# Heavy-chain and light-chain contacts on a glutaredoxin-domain surface

## The target surface under the binder

The target is the glutaredoxin domain-containing protein of Rhodosorus marinus, possibly as one domain of the full protein. Glutaredoxins are small redox enzymes that act on thiols and disulfides. The binder is an antibody Fv, with one heavy-chain and one light-chain variable domain. Residues are numbered sequentially along each chain as shown.

Target sequence: MARQVERKDEESIEEWIERVVKENAVVVYSKTYCPYCTMAKNEISAVRDVAGFKGAVIFEIDRMRDGNRIQQALAKKTGRRTVPNVFVNGKSVGGGDDVVRLSRTHKLSPMIRDAVSAVSVSA

Starting binder sequences: VH: QVQLVQSGAEVKKPGSSVKVSCKASGGSFSRLLLSWVRQAPGQGLEWMGRIFPLFDITNYAQKFQGRVTITADKSTSTAYMELSSLRSEDTAVYYCAREVFSREYDTLTIDYWGQGTLVTVSS VL: DIQMTQSPSSVSASVGDRVTITCRASQGNLNRLAWYQQTPGKAPKLLIYAASNLQSGVPSRFSGSGSGTDFTLTISSLQPEDFATYYCQQFPGDPGTFGPGTKVDIK

The binder covers a loop at target Lys31 to Cys34, the helix that follows from Pro35, and nearby patches around target Asn68, Gln71 and Asp97. This surface mixes aromatic and greasy side chains with charges of both signs. In the starting design the heavy-chain does most of the work: Phe52 and Phe55 lie on the helix, Phe101 covers target Tyr33 to Tyr36, and Arg103 and Asp106 pair with target Asp97 and Lys31. The light-chain adds Leu30 against target Asn68 and Phe91 against target Tyr33.

All structures and outcomes here are computed, not measured, so real binding may behave differently. Each substitution is made on the best design so far and is carried forward only if the result is predicted to be better.

## Heavy-chain CDR-H3 at target Lys31 and Asp97

The first design carries heavy-chain p.Asp106Glu. Asp106 forms a salt bridge with target Lys31 and a hydrogen bond to target Gln71. In our computational screen, the substitution is predicted to strengthen binding, and this becomes the best design so far. Glu106 keeps both contacts, rests against target Thr82 and bonds to the backbone of target Val83, while its own backbone bonds to target Tyr33. The likely reason is reach: glutamate has the same charge on a longer side chain.

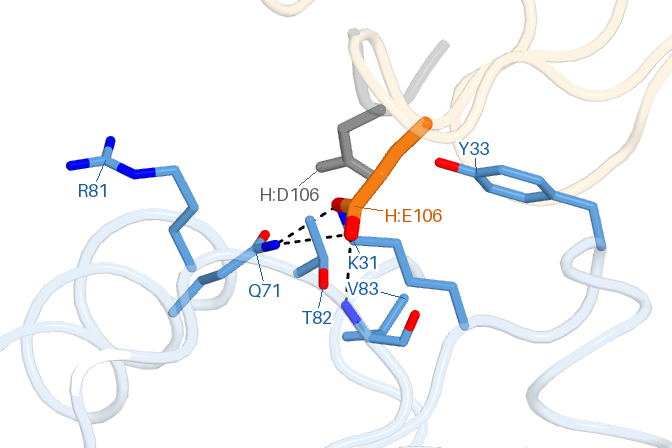
Heavy-chain p.Asp106Glu beside target Lys31, Tyr33, Gln71, Thr82 and Val83, with the old side chain in gray, the new one in orange and the target's residues in blue. The close-ups each come from a single predicted structure, whose polar contacts are dashed; only those that persist from model to model count as bonds in the text.

The next design carries heavy-chain p.Glu106Tyr, replacing the residue that now bridges target Lys31, Gln71 and the Thr82–Val83 loop. Binding to the target under this substitution is predicted to be severely impaired, and Glu106 stays. The model offers no reliable placement for the tyrosine. A neutral ring cannot form the salt bridge with target Lys31, which probably contributes to the loss.

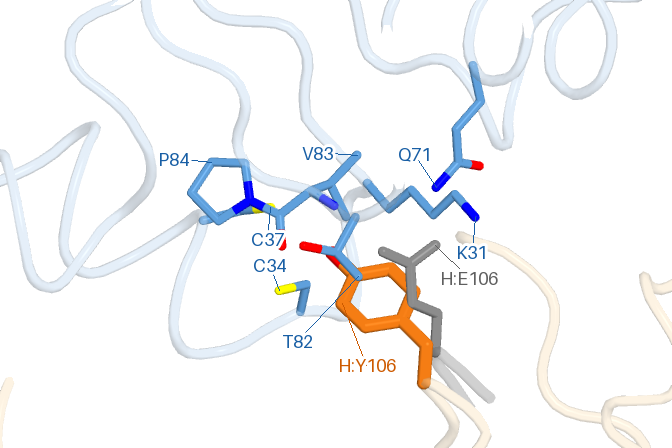
Heavy-chain p.Glu106Tyr laid onto the earlier design's pose, near target Lys31, Gln71, Thr82 and Val83.

Heavy-chain p.Arg103Phe comes next. Arg103 lies against target Tyr36 and forms a salt bridge with target Asp97. Our model suggests that the substitution greatly hinders recognition of the target, so Arg103 is kept. Phenylalanine's position is not predicted with confidence. It could still offer an aromatic surface to Tyr36, but it has no charge to pair with Asp97, a plausible cause of the drop.

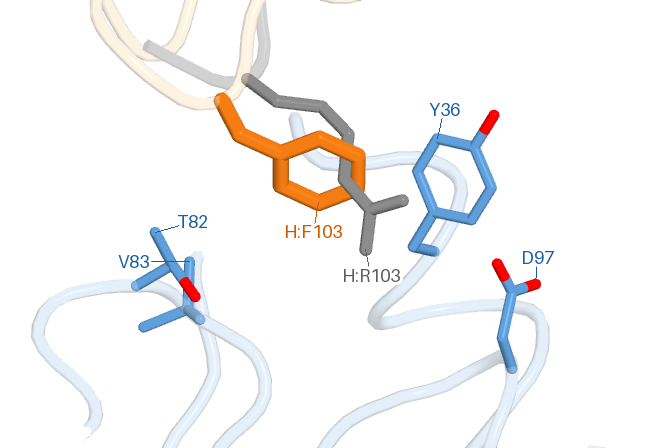
Heavy-chain p.Arg103Phe near target Tyr36, Thr82, Val83 and Asp97.

Heavy-chain p.Arg103Tyr tests the same position with a ring that also carries a hydroxyl, again in place of the contacts to target Tyr36 and Asp97. In our computational screen, it is predicted to weaken binding by a large margin, and the best design so far is unchanged. Here too the model cannot place the new side chain dependably. The hydroxyl is polar but not positively charged, so the salt bridge is again the likeliest missing piece.

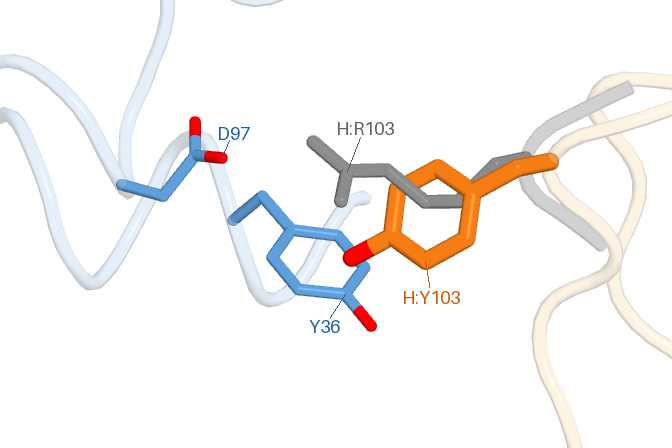
Heavy-chain p.Arg103Tyr laid onto the earlier design's pose, near target Tyr36 and Asp97.

## Light-chain CDR-L3 and the edge of heavy-chain CDR-H2

The next design carries light-chain p.Gly93Ser. Gly93 has no side chain and only grazes target Tyr33. Binding to the target under this substitution is predicted to be impaired, and Gly93 remains. No trustworthy pose emerges for the serine. The added side chain may be poorly accommodated, but the contacts do not settle the matter.

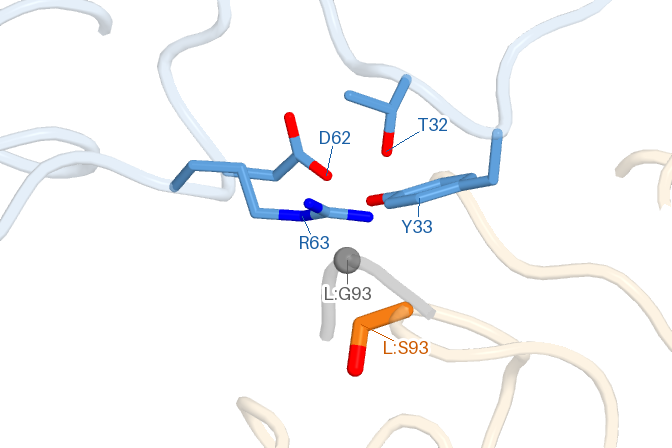
Light-chain p.Gly93Ser near target Thr32, Tyr33, Asp62 and Arg63.

Heavy-chain p.Ile57Tyr follows. Ile57 makes a small greasy contact with target Thr38. Our model suggests that the substitution hinders recognition of the target, and Ile57 stays. The tyrosine is not confidently positioned. It is much larger than isoleucine, and the space near Thr38 may not suit that bulk.

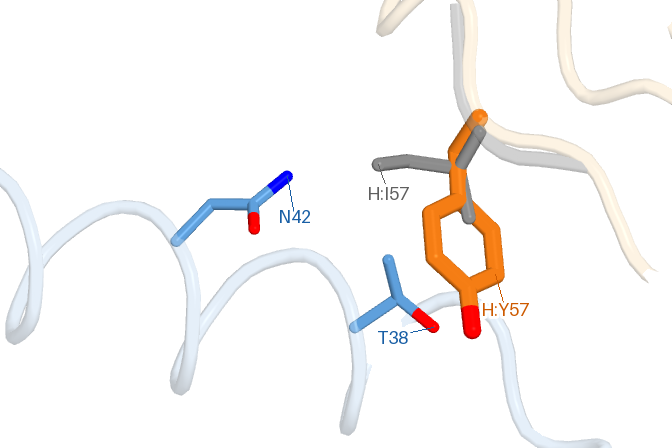
Heavy-chain p.Ile57Tyr laid onto the earlier design's pose, near target Thr38 and Asn42.

## Heavy-chain CDR-H3 at target Tyr33 to Tyr36, and light-chain CDR-L3

The next design carries heavy-chain p.Phe101Tyr. Phe101 covers target Tyr33, Cys34, Pro35 and Tyr36. In our computational screen, the substitution is predicted to strengthen binding, and it is carried forward. Tyr101 covers the same four residues, while Glu106 loses its contact with target Thr82. The aromatic ring is preserved, but no new contact explains the gain.

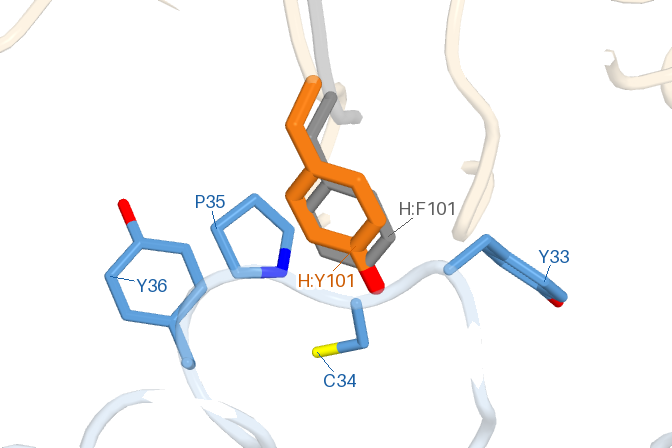
Heavy-chain p.Phe101Tyr over target Tyr33, Cys34, Pro35 and Tyr36.

Light-chain p.Pro92Tyr is made next. Pro92 has no steady contact with the target. Binding to the target under this substitution is predicted to be severely impaired, and Pro92 stays. The tyrosine has no dependable pose, and since the proline had no contact to lose, the interface does not explain the size of the fall.

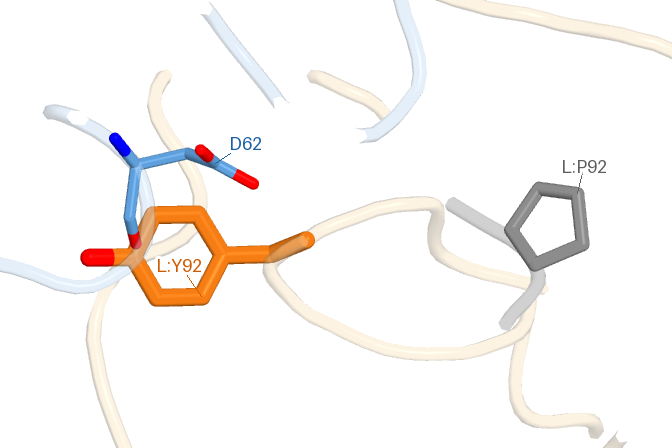
Light-chain p.Pro92Tyr laid onto the earlier design's pose, near target Asp62.

## Heavy-chain CDR-H2 along the target helix

The next design carries heavy-chain p.Phe55Tyr. Phe55 lies against target Met39 and Asn42. Our model suggests that the substitution enhances recognition of the target, and this is now the best design so far. Tyr55 keeps both contacts and adds a hydrogen bond to target Glu43. Nearby, heavy-chain Phe52 gains contact with Met39, though Glu106 loses its bond to the backbone of target Val83. The likely benefit is a polar group added to the ring within reach of an acidic residue.

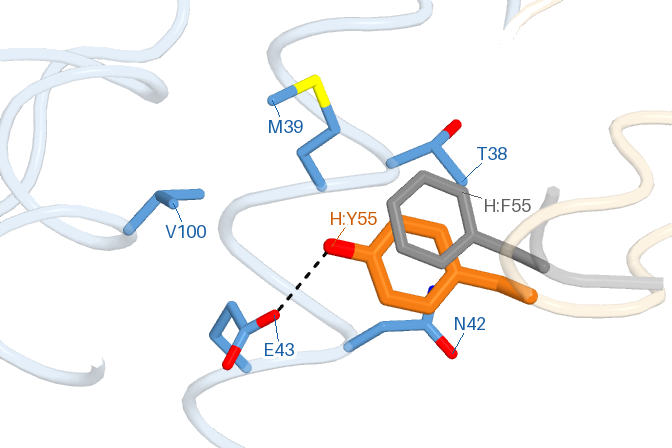
Heavy-chain p.Phe55Tyr near target Thr38, Met39, Asn42 and Glu43.

Heavy-chain p.Tyr55Arg then replaces the residue that touches target Met39 and Asn42 and bonds to Glu43. In our computational screen, it is predicted to weaken binding by a large margin, and Tyr55 is retained. Arg55 does form a salt bridge with Glu43, but its contacts with Met39 and Asn42 disappear, as does the backbone hydrogen bond from Glu106 to target Tyr33. The new charge pair apparently does not repay the lost packing.

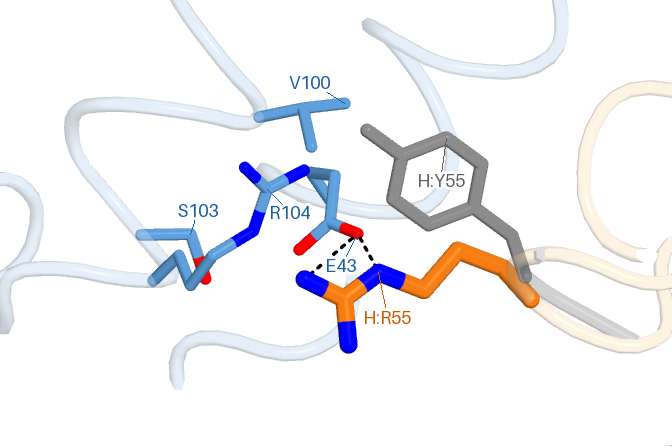
Heavy-chain p.Tyr55Arg near target Glu43, with the old binder laid onto the new pose.

Heavy-chain p.Tyr55Trp alters the same contacts with Met39, Asn42 and Glu43. Binding to the target under this substitution is predicted to be severely impaired, so Tyr55 stays again. Trp55 touches target Thr38, Met39 and Asn42 but lacks the bond to Glu43. Phe52 loses Met39, while Glu106 regains Thr82 and the backbone of Val83. The larger ring and the lost hydrogen bond may both count, although the contacts explain so large a drop only in part.

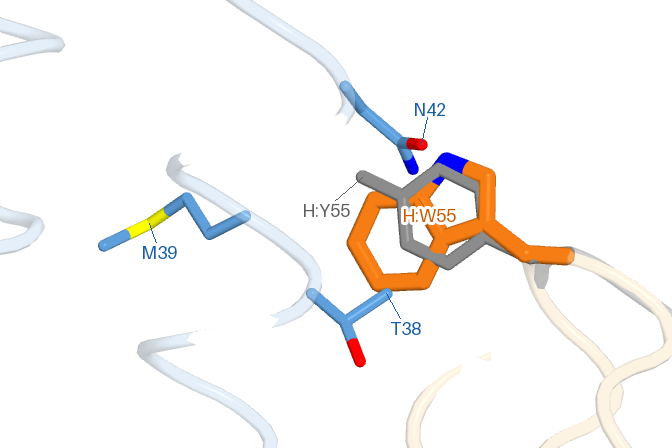
Heavy-chain p.Tyr55Trp near target Thr38, Met39 and Asn42, with the old binder laid onto the new pose.

## Heavy-chain CDR-H3 over target Cys34 and Pro35

Heavy-chain p.Tyr101Leu replaces the ring that covers target Tyr33, Cys34, Pro35 and Tyr36. Our model suggests that the substitution greatly hinders recognition of the target, and Tyr101 stays. The leucine cannot be placed with confidence. It is greasy but not aromatic, and it probably fills this broad contact less well than a ring.

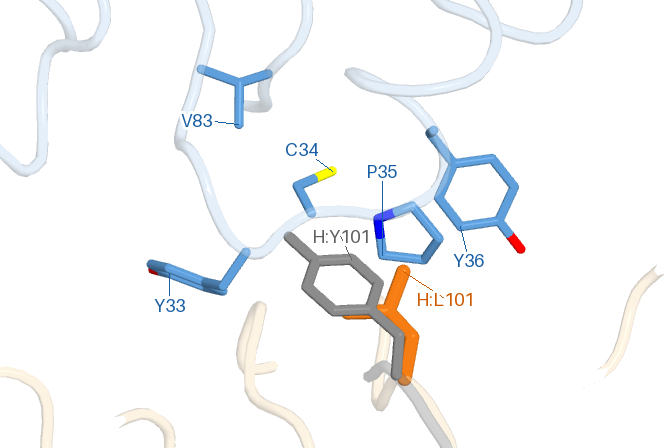
Heavy-chain p.Tyr101Leu laid onto the earlier design's pose, near target Tyr33, Cys34, Pro35 and Tyr36.

## Light-chain CDR-L1 at target Lys31 and Tyr33

The next design carries light-chain p.Arg32Lys. Arg32 bonds to target Tyr33 but sits close to target Lys31, which has the same charge. In our computational screen, the substitution is predicted to leave binding about unchanged, and Arg32 is kept. Lys32 loses the bond to Tyr33 and leaves the like charges together, while heavy-chain Glu106 regains the backbone of target Val83. The unfavorable charge pairing remains, which fits the flat result.

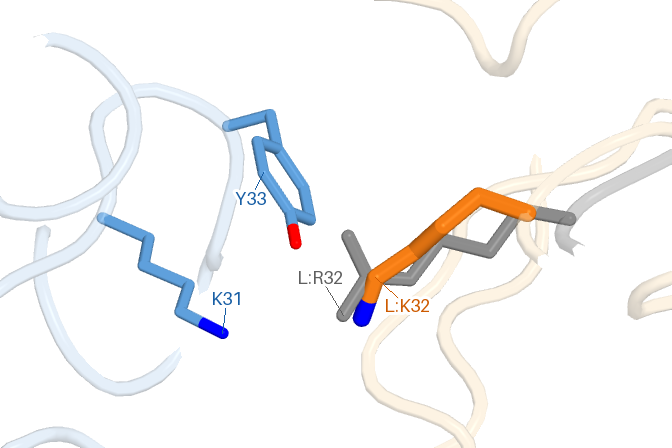
Light-chain p.Arg32Lys near target Lys31 and Tyr33.

The next design joins heavy-chain p.Ile57Thr + light-chain p.Arg32Leu. Ile57 now only grazes target Thr38 and Asn42, and Arg32 has the contacts just described. Binding to the target under the pair is predicted to be improved, and both substitutions are carried forward. Thr57 rests on Thr38, Leu32 lightly touches Tyr33, and Glu106 regains Thr82 and the backbone of Val83. Removing a positive charge from beside Lys31 may help, but the two substitutions were not separated, so neither can be given the credit.

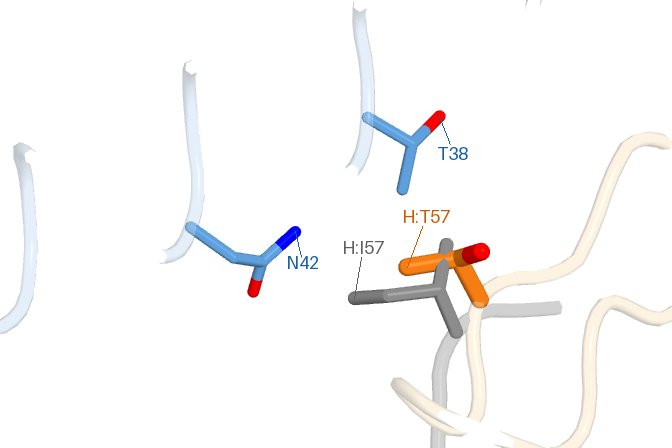
The heavy-chain p.Ile57Thr part of the joint substitution, near target Thr38 and Asn42.

Light-chain p.Asn31Tyr follows. Asn31 has no steady contact with the target. Our model suggests that the substitution does not noticeably affect recognition of the target, and Asn31 stays. Tyr31 merely brushes target Tyr33, a contact probably too slight to matter.

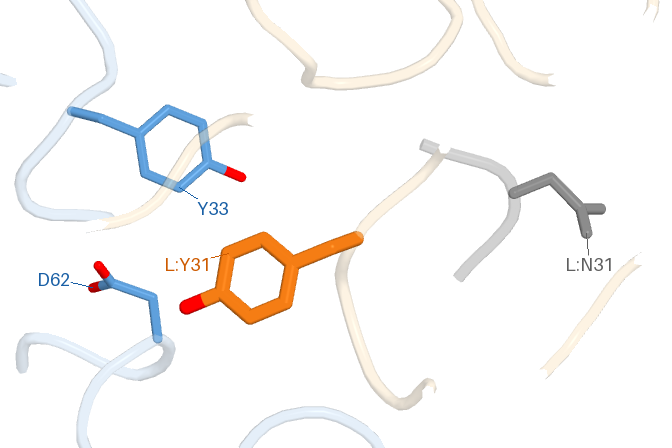
Light-chain p.Asn31Tyr near target Tyr33 and Asp62, with the old binder laid onto the new pose.

## Outer positions of light-chain CDR-L3 and heavy-chain CDR-H2

Light-chain p.Pro92Tyr returns, now on the improved background, where Pro92 still has no steady contact. In our computational screen, it is predicted to leave binding about unchanged, and Pro92 is kept. Tyr92 now lies against target Asp62, yet this brings no clear gain. Why the same substitution was so costly earlier remains unexplained.

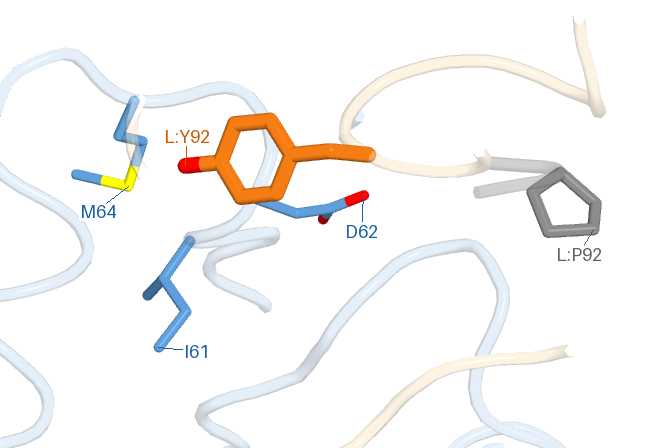
Light-chain p.Pro92Tyr near target Ile61, Asp62 and Met64, with the old binder laid onto the new pose.

Heavy-chain p.Asp56Ser changes another residue without a steady contact. Binding to the target under this substitution is predicted to be preserved, at about the same level, and Asp56 stays. Ser56 makes no steady contact either, which fits the absence of a clear effect.

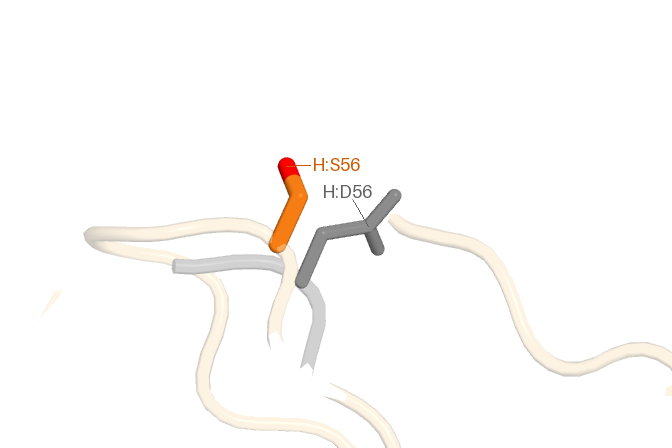
Heavy-chain p.Asp56Ser, with no target residue close enough to be drawn.

## The complete interface

The best design overall carries heavy-chain p.Phe55Tyr + p.Ile57Thr + p.Phe101Tyr + p.Asp106Glu and light-chain p.Arg32Leu. It is predicted to bind far better than the starting design, with a confidently modelled interface.

Final binder sequences: VH: QVQLVQSGAEVKKPGSSVKVSCKASGGSFSRLLLSWVRQAPGQGLEWMGRIFPLYDTTNYAQKFQGRVTITADKSTSTAYMELSSLRSEDTAVYYCAREVYSREYETLTIDYWGQGTLVTVSS VL: DIQMTQSPSSVSASVGDRVTITCRASQGNLNLLAWYQQTPGKAPKLLIYAASNLQSGVPSRFSGSGSGTDFTLTISSLQPEDFATYYCQQFPGDPGTFGPGTKVDIK

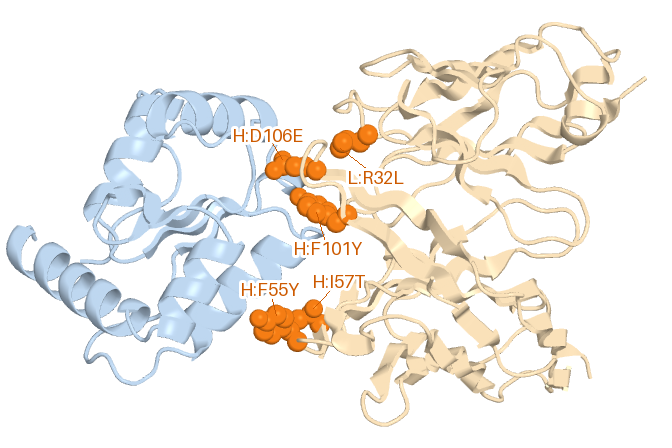
The whole final complex, with the target in pale blue, the binder in pale orange and the side chains that differ from the start as orange spheres.

## What this target wants from a binder

The predictions favor a heavy-chain interface built on four positions. Position 106 wants a negative charge facing target Lys31, with the longer glutamate preferred to aspartate and tyrosine strongly disfavored. Position 103 wants arginine against target Tyr36 and Asp97; neither aromatic replacement is tolerated. Position 101 wants an aromatic ring over target Tyr33 to Tyr36, with tyrosine ahead of phenylalanine and leucine far behind. Position 55 wants tyrosine, which combines contact with target Met39 and Asn42 and a hydrogen bond to Glu43. Phenylalanine is second there, while arginine and tryptophan fare much worse.

Other lessons are less certain. At heavy-chain position 57, tyrosine is disfavored and threonine is acceptable, but its benefit is tied to light-chain Leu32. At light-chain position 32, swapping one positive charge for another changes little, and leucine's own share is unknown. Light-chain Gly93 is best left alone. Light-chain positions 31 and 92 and heavy-chain position 56 offer no predicted gain from the substitutions tried, and tyrosine at 92 depends on its background. Heavy-chain Phe52 and Leu108 and light-chain Leu30 also touch the target, but none was varied, so their importance remains untested.

Above all, the predictions favor matching charge at target Lys31 and Asp97 and keeping well-fitted rings on the helix and the Tyr33 to Tyr36 stretch. They advise against trading those rings for a lone charge or for extra bulk.